Interviewer: The target is a DUF1292 domain-containing protein from Floccifex, and the binder is a nanobody, numbered sequentially along its chain.

Target sequence: MSSVQIDTYTIIDGTGKPIEVALMDVFEKDGIQYASVSEIIEDEIQDDLYIYRCQNEGMDMTFEEIKSDEEFNEVVKYYMSFYGFD

Starting design: EVQLLESGGGLVQAGDSLRLSCAASGRTGRIFAMGWFRQAPGKEREFVAAIGLYKPKAYYADSVKGRFTISRDNAKNTVYLQMNSLKPEDTAIYYCAATKKISLRRLRDEDFYDYWGQGTQVTVSS

This is the structural model for those sequences.
Amino acid sequence: MSSVQIDTYTIIDGTGKPIEVALMDVFEKDGIQYASVSEIIEDEIQDDLYIYRCQNEGMDMTFEEIKSDEEFNEVVKYYMSFYGFD
Amino acid sequence: EVQLLESGGGLVQAGDSLRLSCAASGRTGRIFAMGWFRQAPGKEREFVAAIGLYKPKAYYADSVKGRFTISRDNAKNTVYLQMNSLKPEDTAIYYCAATKKISLRRLRDEDFYDYWGQGTQVTVSS
């Protein structure tokens, strides 16, 4: 018997709409912590990923949009290196 | 917002080559992938080719593998479709598409792309 525990959060998207997301990964680059998340629609985790800065706050986690395109592009490039597009 | 402009379409004969271009302008800084789709008369729009902009891995529909090559210009946010050995069944409106969504598996999916050009006609006569 096995169970999968997936941390879920409600975040506010760029249009101001609350969306439910599953936490897919947490990683660090240059001393800053980041998370990849996927939206949950009708109880299904979507394949598309979104990347945010994140911070632990007690037993919870908060997410902040990466505002700099330069930072975003470098973080996405770094994240993709983990998954080995062969 | 991202704006896409296709060019390079035209009327050619079977066996000829064409090179399509797609230039992205506007808020292009987070484009994850760009690609080409095509729609022949009376048919649904179908995937042709795509390329990731963070890692330049290319993806092709089976019907065009070995004949078409997608590439990009790092300096200009421009992608190209080199179409060799053209056949009458390649006749279609060719659309450039772009996305800011991040996915390892969805580059062939039409609904992955949020930004679309107006299309350029390619007609291949026998």

How does this design sit?

Designer: All the structures and effects on binding here come from computation, and none is measured. The nanobody's CDR1 and CDR2 loops meet a target helix running through Asp69, Phe72, Asn73, Val76 and Met80, and CDR2 also reaches the target's tail at Phe85 and Asp86. CDR3 lies along the loop holding the target's Asp47, Asp48 and Leu49. Each candidate is compared with the best design so far, the reference.

Interviewer: What does tyrosine in place of the binder's Lys101, in CDR3, do?

Designer: It is predicted to be severely damaging. The lysine rests against the target's Asp48, whereas with tyrosine no reliable pose emerges. A neutral ring may be a poor partner for that acidic loop.

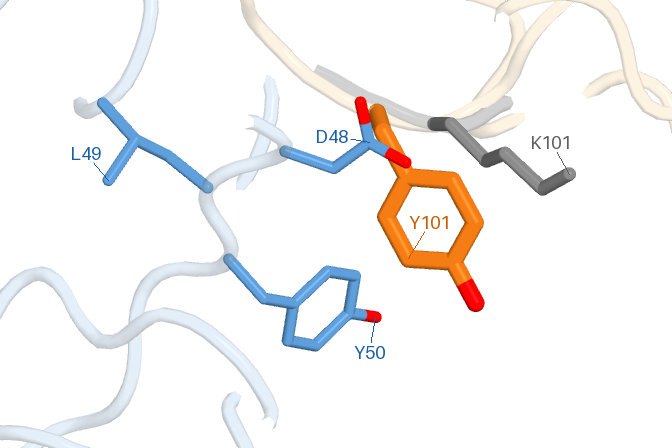
Tyrosine in place of Lys101 near the target's Asp48, Leu49 and Tyr50, with the old side chain gray, the new one orange and target residues blue. The close-ups each come from a single predicted structure, whose polar contacts are dashed; the discussion ignores those that don't recur across predictions.

Interviewer: And phenylalanine in place of Arg30, in CDR1?

Designer: That underperforms badly in silico. The arginine hydrogen-bonds to the backbone of the target's Ile66 and Lys67, lies against Phe72 and forms a salt bridge with Asp69. Phenylalanine can supply neither hydrogen bonds nor charge, which may be why the complex has no dependable pose.

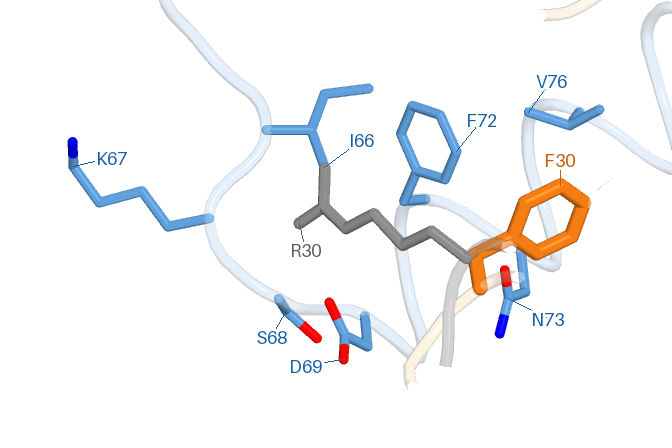
Phenylalanine in place of Arg30, overlaid on the earlier pose near the target's Ile66, Lys67, Asp69 and Phe72.

Interviewer: Suppose the binder has tyrosine in place of Arg30, tryptophan in place of Phe32 and tyrosine in place of Leu104.

Designer: The combination is predicted to be very damaging, and its placement is uncertain. Besides removing the arginine, it enlarges Phe32, which touches the target's Met80, and Leu104, which nestles against Met80, Tyr83 and Phe85. I can't divide the blame among them.

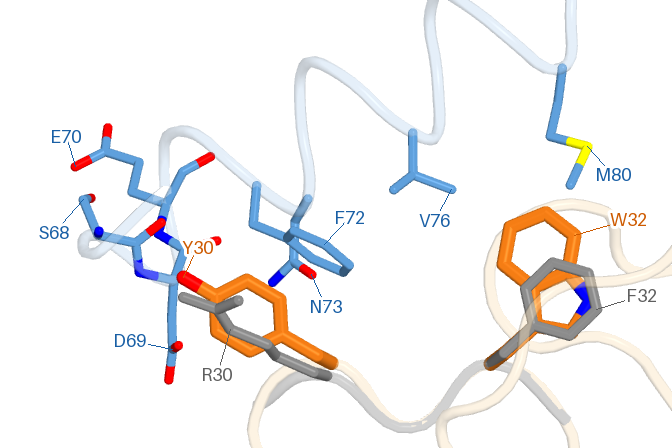
Tyrosine in place of Arg30 and tryptophan in place of Phe32, overlaid on the earlier pose near the target's Asp69, Phe72 and Met80.

Interviewer: What about tryptophan in place of Phe32 by itself?

Designer: It also underperforms by a wide margin in silico. Phenylalanine fits against the target's Met80, but tryptophan leaves no trustworthy pose. I infer that the space is too tight for the larger ring.

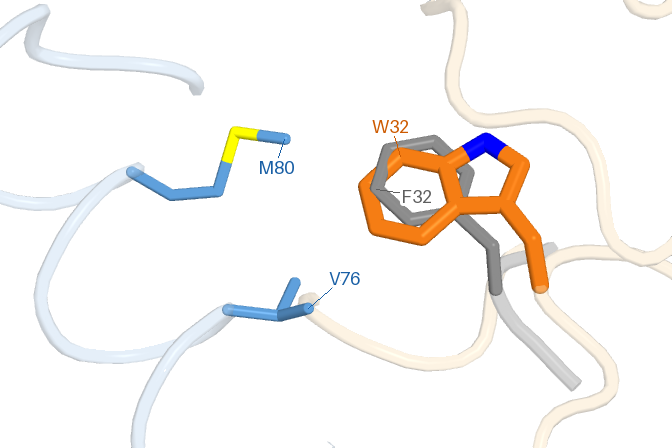
Tryptophan in place of Phe32 beside the target's Val76 and Met80.

Interviewer: In CDR2, how does arginine in place of Lys57 fare?

Designer: It is predicted to be tolerated, with no real gain. Contact shifts from the target's Asp86 to Phe85, whose backbone hydrogen-bonds with the arginine and with the binder's Tyr59. The extra bonds bring no evident benefit, so the reference keeps lysine.

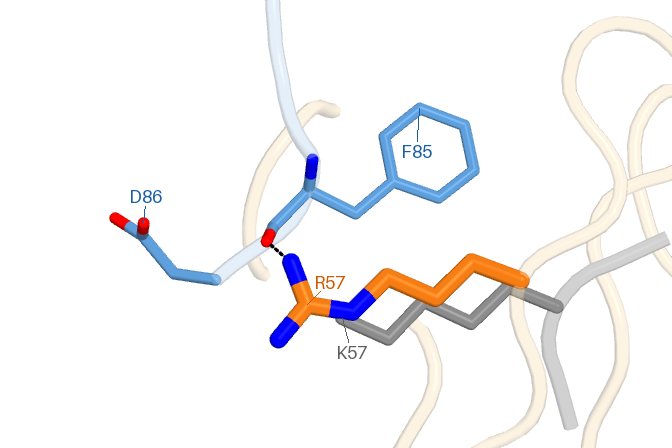
Arginine in place of Lys57 beside the target's Phe85 and Asp86.

Interviewer: Back in CDR3, what of asparagine in place of Lys101?

Designer: This candidate underperforms in silico, and its pose is unreliable. Asparagine is polar but short and uncharged, so it probably cannot stand in for lysine against the target's Asp48.

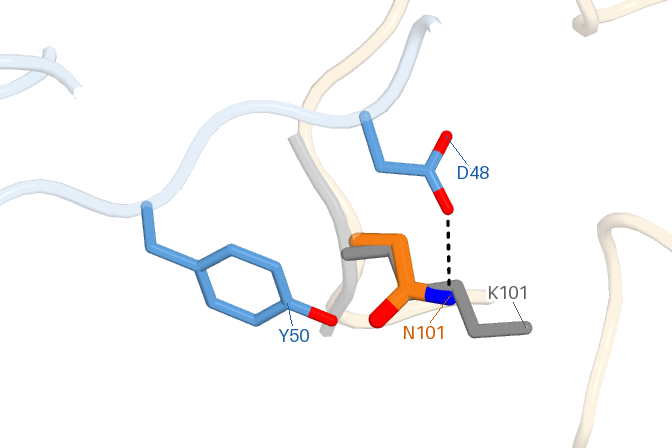
Asparagine in place of Lys101 near the target's Asp48 and Tyr50.

Interviewer: And leucine in place of the binder's Arg30?

Designer: It is predicted to be highly damaging, with no convincing pose. Leucine could in principle touch the target's Phe72, but it offers nothing to Asp69 or the nearby backbone. Hydrophobic contact alone seems insufficient here.

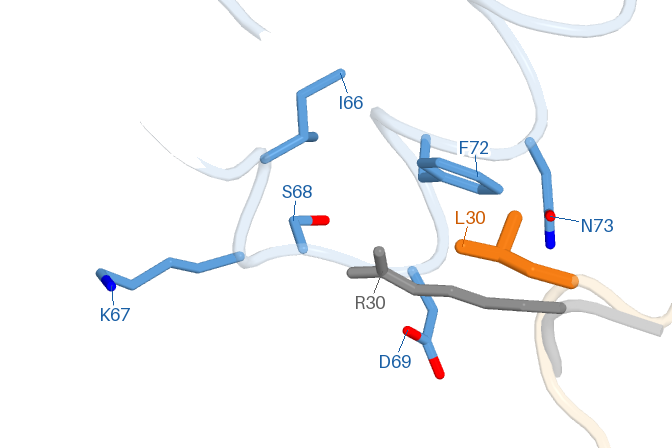
Leucine in place of Arg30, overlaid on the earlier pose near the target's Ile66, Lys67, Asp69 and Phe72.

Interviewer: How about arginine in place of Lys55, in CDR2?

Designer: The change is predicted to be tolerated, about level with the reference. Lysine leans on the target's Phe85, while arginine meets Met80 and Gly84 and hydrogen-bonds to the Met80 backbone. That looks like an even trade, and it isn't kept.

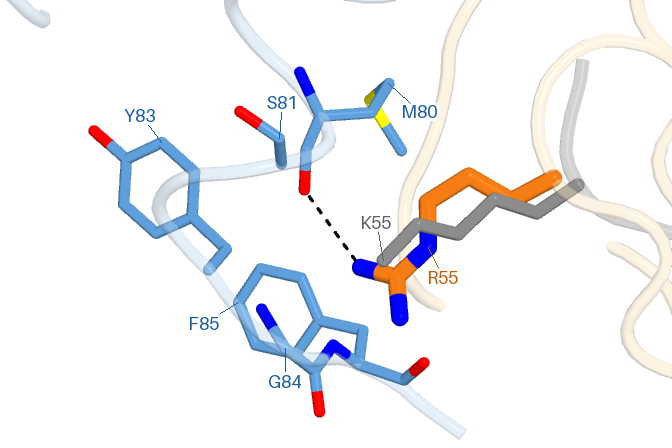
Arginine in place of Lys55 near the target's Met80, Gly84 and Phe85.

Interviewer: What happens with arginine in place of the binder's Lys101?

Designer: It outperforms the reference in silico. Arginine keeps the contact with the target's Asp48 and adds a salt bridge, its broad charged tip being well suited to a carboxylate. Elsewhere, the binder's Lys55 and Tyr59 gain hydrogen bonds to the backbone of the target's Tyr83 and Phe85, respectively, and the binder's Ile102 reaches the target's Phe72. This becomes the reference.

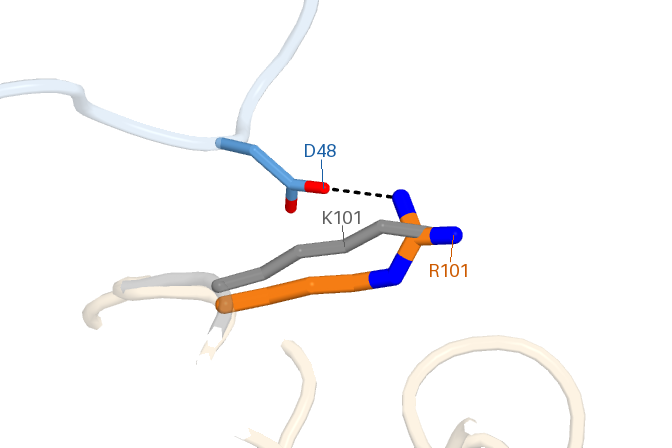
Arginine in place of Lys101 beside the target's Asp48.

Interviewer: Nearby in CDR3, what about asparagine in place of Ser103?

Designer: It is predicted to be damaging. Serine hydrogen-bonds to the target's Asp47, and asparagine reaches Asp48 as well. However, the binder's Lys55 and Tyr59 lose their new backbone bonds, and its Phe32 loses touch with the target's Phe85. Those losses may outweigh both the local gain and a new salt bridge from the binder's Lys57 to the target's Asp86.

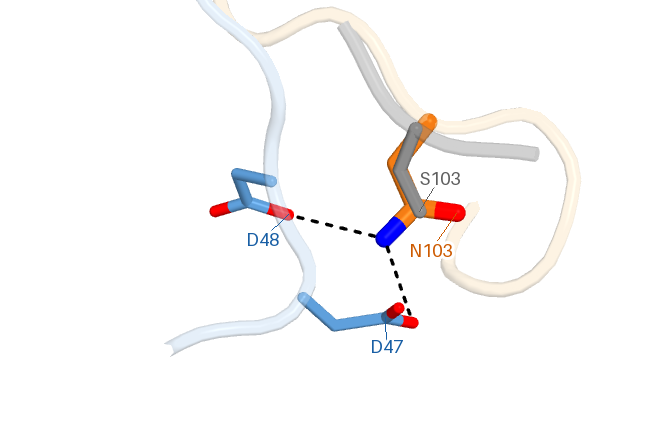
Asparagine in place of Ser103 beside the target's Asp47 and Asp48.

Interviewer: And isoleucine in place of Arg105, in the same loop?

Designer: That underperforms in silico. A salt bridge with the target's Asp47 becomes a simple touch, and the binder's Ser103 and Tyr59 lose their hydrogen bonds to the target. The acidic loop appears to prefer a positive neighbour.

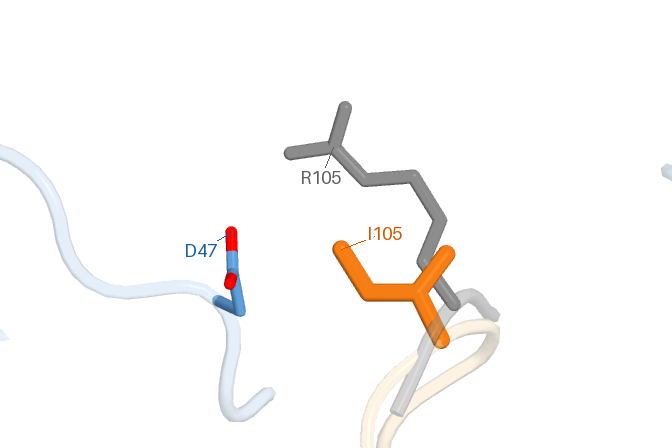
Isoleucine in place of Arg105 beside the target's Asp47.

Interviewer: Now take the binder with phenylalanine in place of Gly29, valine in place of Arg30 and serine in place of Tyr59.

Designer: Together they are predicted to be heavily damaging, and no credible pose results. In the reference, the Gly29 backbone bonds to the target's Asn73, and Tyr59 lies against the target's Phe85 and Asp86. Losing Arg30 could be enough to explain this, so it says little about the other changes.

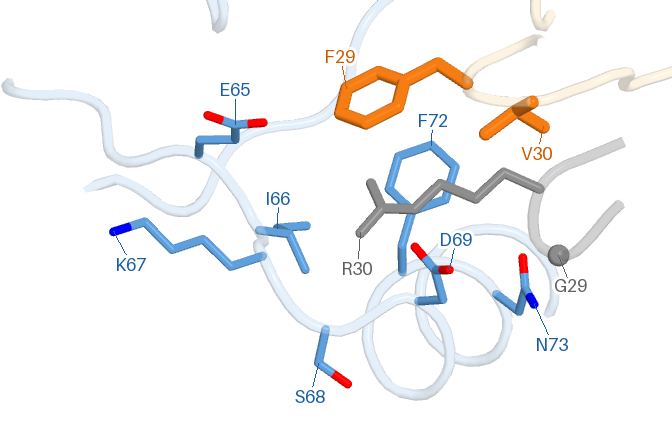
Valine in place of Arg30 and phenylalanine in place of Gly29 near the target's Asp69, Phe72 and Asn73.

Interviewer: What about isoleucine in place of Tyr54 and glycine in place of Lys55, both in CDR2, with tyrosine in place of Arg106 in CDR3?

Designer: The set underperforms in silico. Isoleucine still covers the target's Asn73, Val76 and Lys77 but cannot hydrogen-bond to Asn73. Glycine only grazes the target and lacks lysine's bond to the Tyr83 backbone. The new tyrosine stays against the target's Asp47 without the salt bridge to Asp48. Any of these losses could contribute.

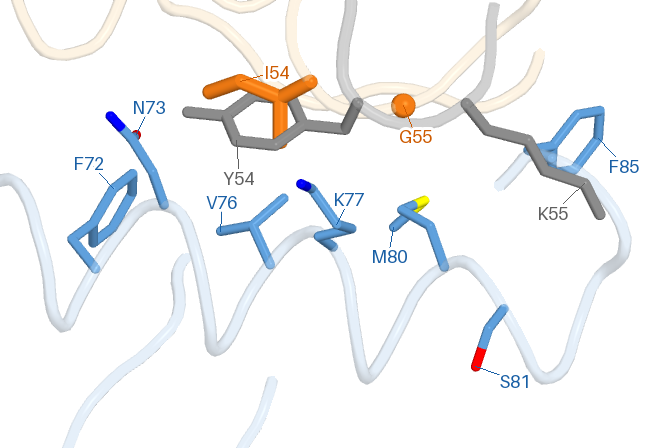
Isoleucine in place of Tyr54 and glycine in place of Lys55 near the target's Asn73, Val76, Lys77 and Phe85.

Interviewer: And tryptophan in place of the binder's Phe32, threonine in place of its Tyr59 and tyrosine in place of its Arg105?

Designer: This candidate falls far short, underperforming in silico with no settled pose. The reference's Phe32 fits against the target's Val76, Met80 and Phe85, and tryptophan there is already very costly alone. Removing the Tyr59 ring and the Arg105 charge may add to the harm.

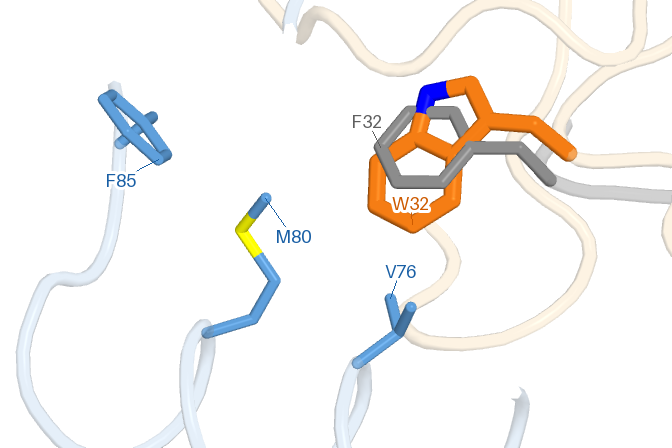
Tryptophan in place of Phe32 near the target's Val76, Met80 and Phe85.

Interviewer: How does arginine in place of Ile102, in CDR3, do?

Designer: It is predicted to be severely damaging. The isoleucine pairs backbone to backbone with the target's Leu49 and tucks its side chain among Leu49, Phe72 and Val76. With arginine the pose is unresolved, plausibly because burying a charge in that hydrophobic patch is costly, even on an acidic target.

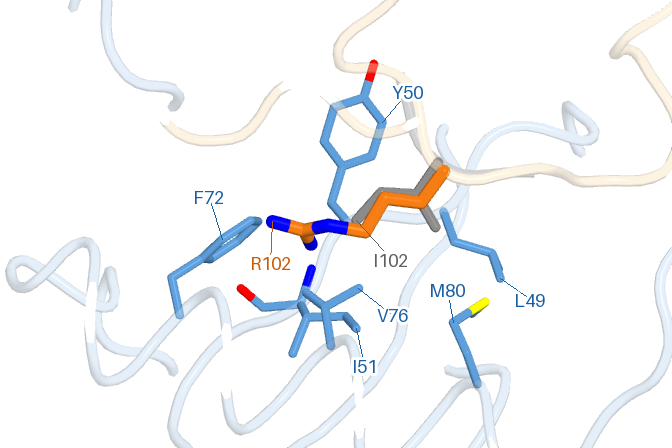
Arginine in place of Ile102, overlaid on the earlier pose near the target's Leu49, Phe72 and Val76.

Interviewer: Consider leucine in place of Gly52 and tryptophan in place of Leu53, in CDR2, plus asparagine in place of Ser103.

Designer: The combination is predicted to be advantageous, and all of it enters the reference. Where serine bonds only to the target's Asp47, asparagine bonds to Asp47, its backbone and Asp48. Neither new CDR2 residue holds a steady contact, but the binder's Tyr54 trades the target's Asn73 for Met80. Since the asparagine underperforms alone, the CDR2 changes seem to matter, perhaps by reshaping their loop, though their roles can't be separated.

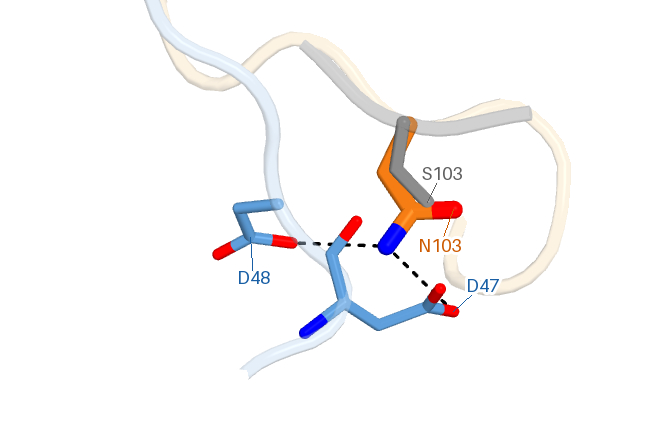
Asparagine in place of Ser103 beside the target's Asp47 and Asp48.

Interviewer: Further along CDR3, what about tyrosine in place of Phe112?

Designer: It is predicted to be tolerated, making little difference. Phenylalanine only brushes the target's Asp48, and tyrosine makes no lasting contact, which suggests a peripheral position. The reference stays as it is.

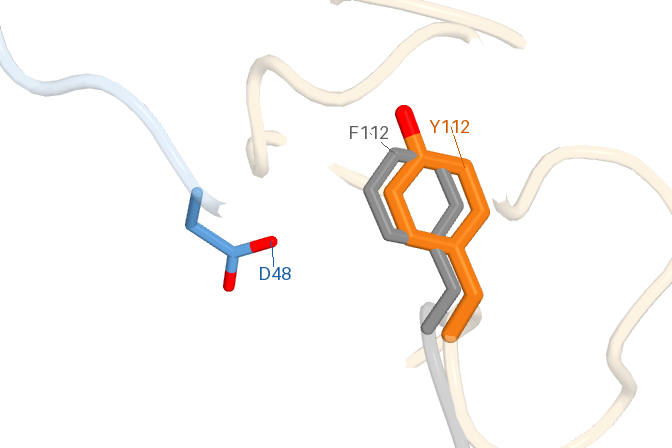
Tyrosine in place of Phe112 near the target's Asp48.

Interviewer: And serine in place of the binder's Asp114?

Designer: It outperforms in silico and is carried forward. Neither residue steadily touches the target. The binder's Ile102 swaps the target's Ile51 for Val76, and its Arg106 loses the salt bridge with Asp48, so the contacts don't explain the gain. Removing a negative charge might ease repulsion from this acidic protein.

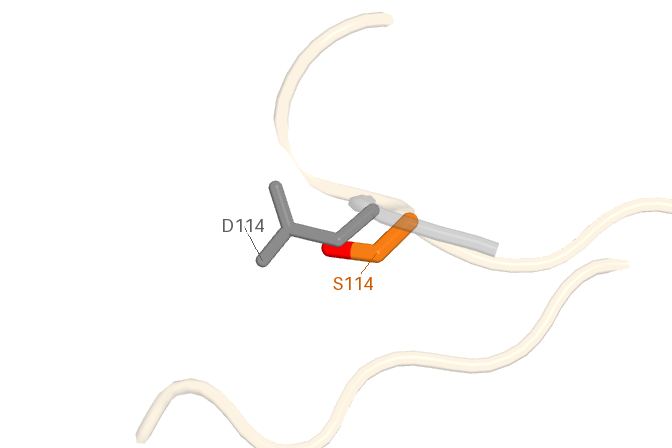
Serine in place of Asp114, with no target residue close enough to be drawn.

Interviewer: What does lysine in place of the binder's Arg30 do?

Designer: It is predicted to be very damaging. Lysine touches the target's Ile66 and Phe72, but the backbone hydrogen bonds and the Asp69 salt bridge are gone, as is the bond from the binder's Gly29 to the target's Asn73. Charge alone seems inadequate, and the site probably needs arginine's flat tip with its several hydrogen-bond donors.

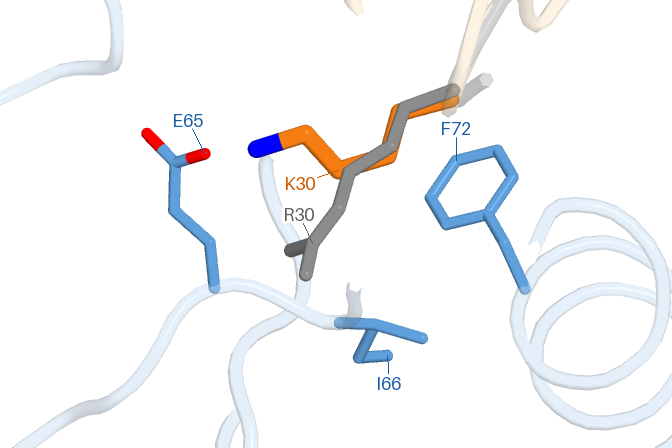
Lysine in place of Arg30, with the old binder overlaid on the new pose, near the target's Glu65, Ile66 and Phe72.

Interviewer: Which design comes out best overall?

Designer: The one carrying Leu52, Trp53, Arg101, Asn103 and Ser114. It far outperforms the start in silico, with a confidently modelled interface.

Final design: EVQLLESGGGLVQAGDSLRLSCAASGRTGRIFAMGWFRQAPGKEREFVAAILWYKPKAYYADSVKGRFTISRDNAKNTVYLQMNSLKPEDTAIYYCAATKRINLRRLRDEDFYSYWGQGTQVTVSS

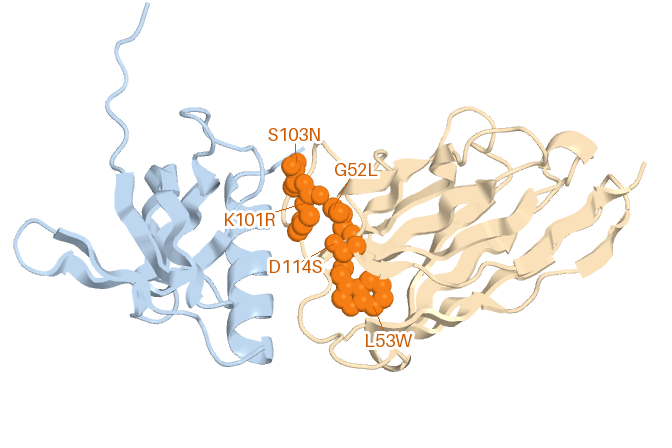
The whole final complex, with the target pale blue, the binder pale orange and side chains that differ from the start as orange spheres.

Interviewer: So what does this target want from a binder?

Designer: The predictions favor a hydrophobic centre with positive residues on either side. On one side, the binder's Arg30 engages the target's Asp69 and the backbone of Ile66 and Lys67. On the other, the binder's Arg101 and Arg105 pair with the target's Asp48 and Asp47. Between them, the binder's Phe32, Ile102 and Leu104 cover the target's Leu49, Val76, Met80 and Phe85. Asparagine at binder position 103 is favored only in company with the CDR2 changes, and serine is preferred to aspartate at 114.

They argue against replacing the binder's Arg30, even with lysine, against neutral residues at 101 or 105, against tryptophan at 32, and against burying a charge at 102.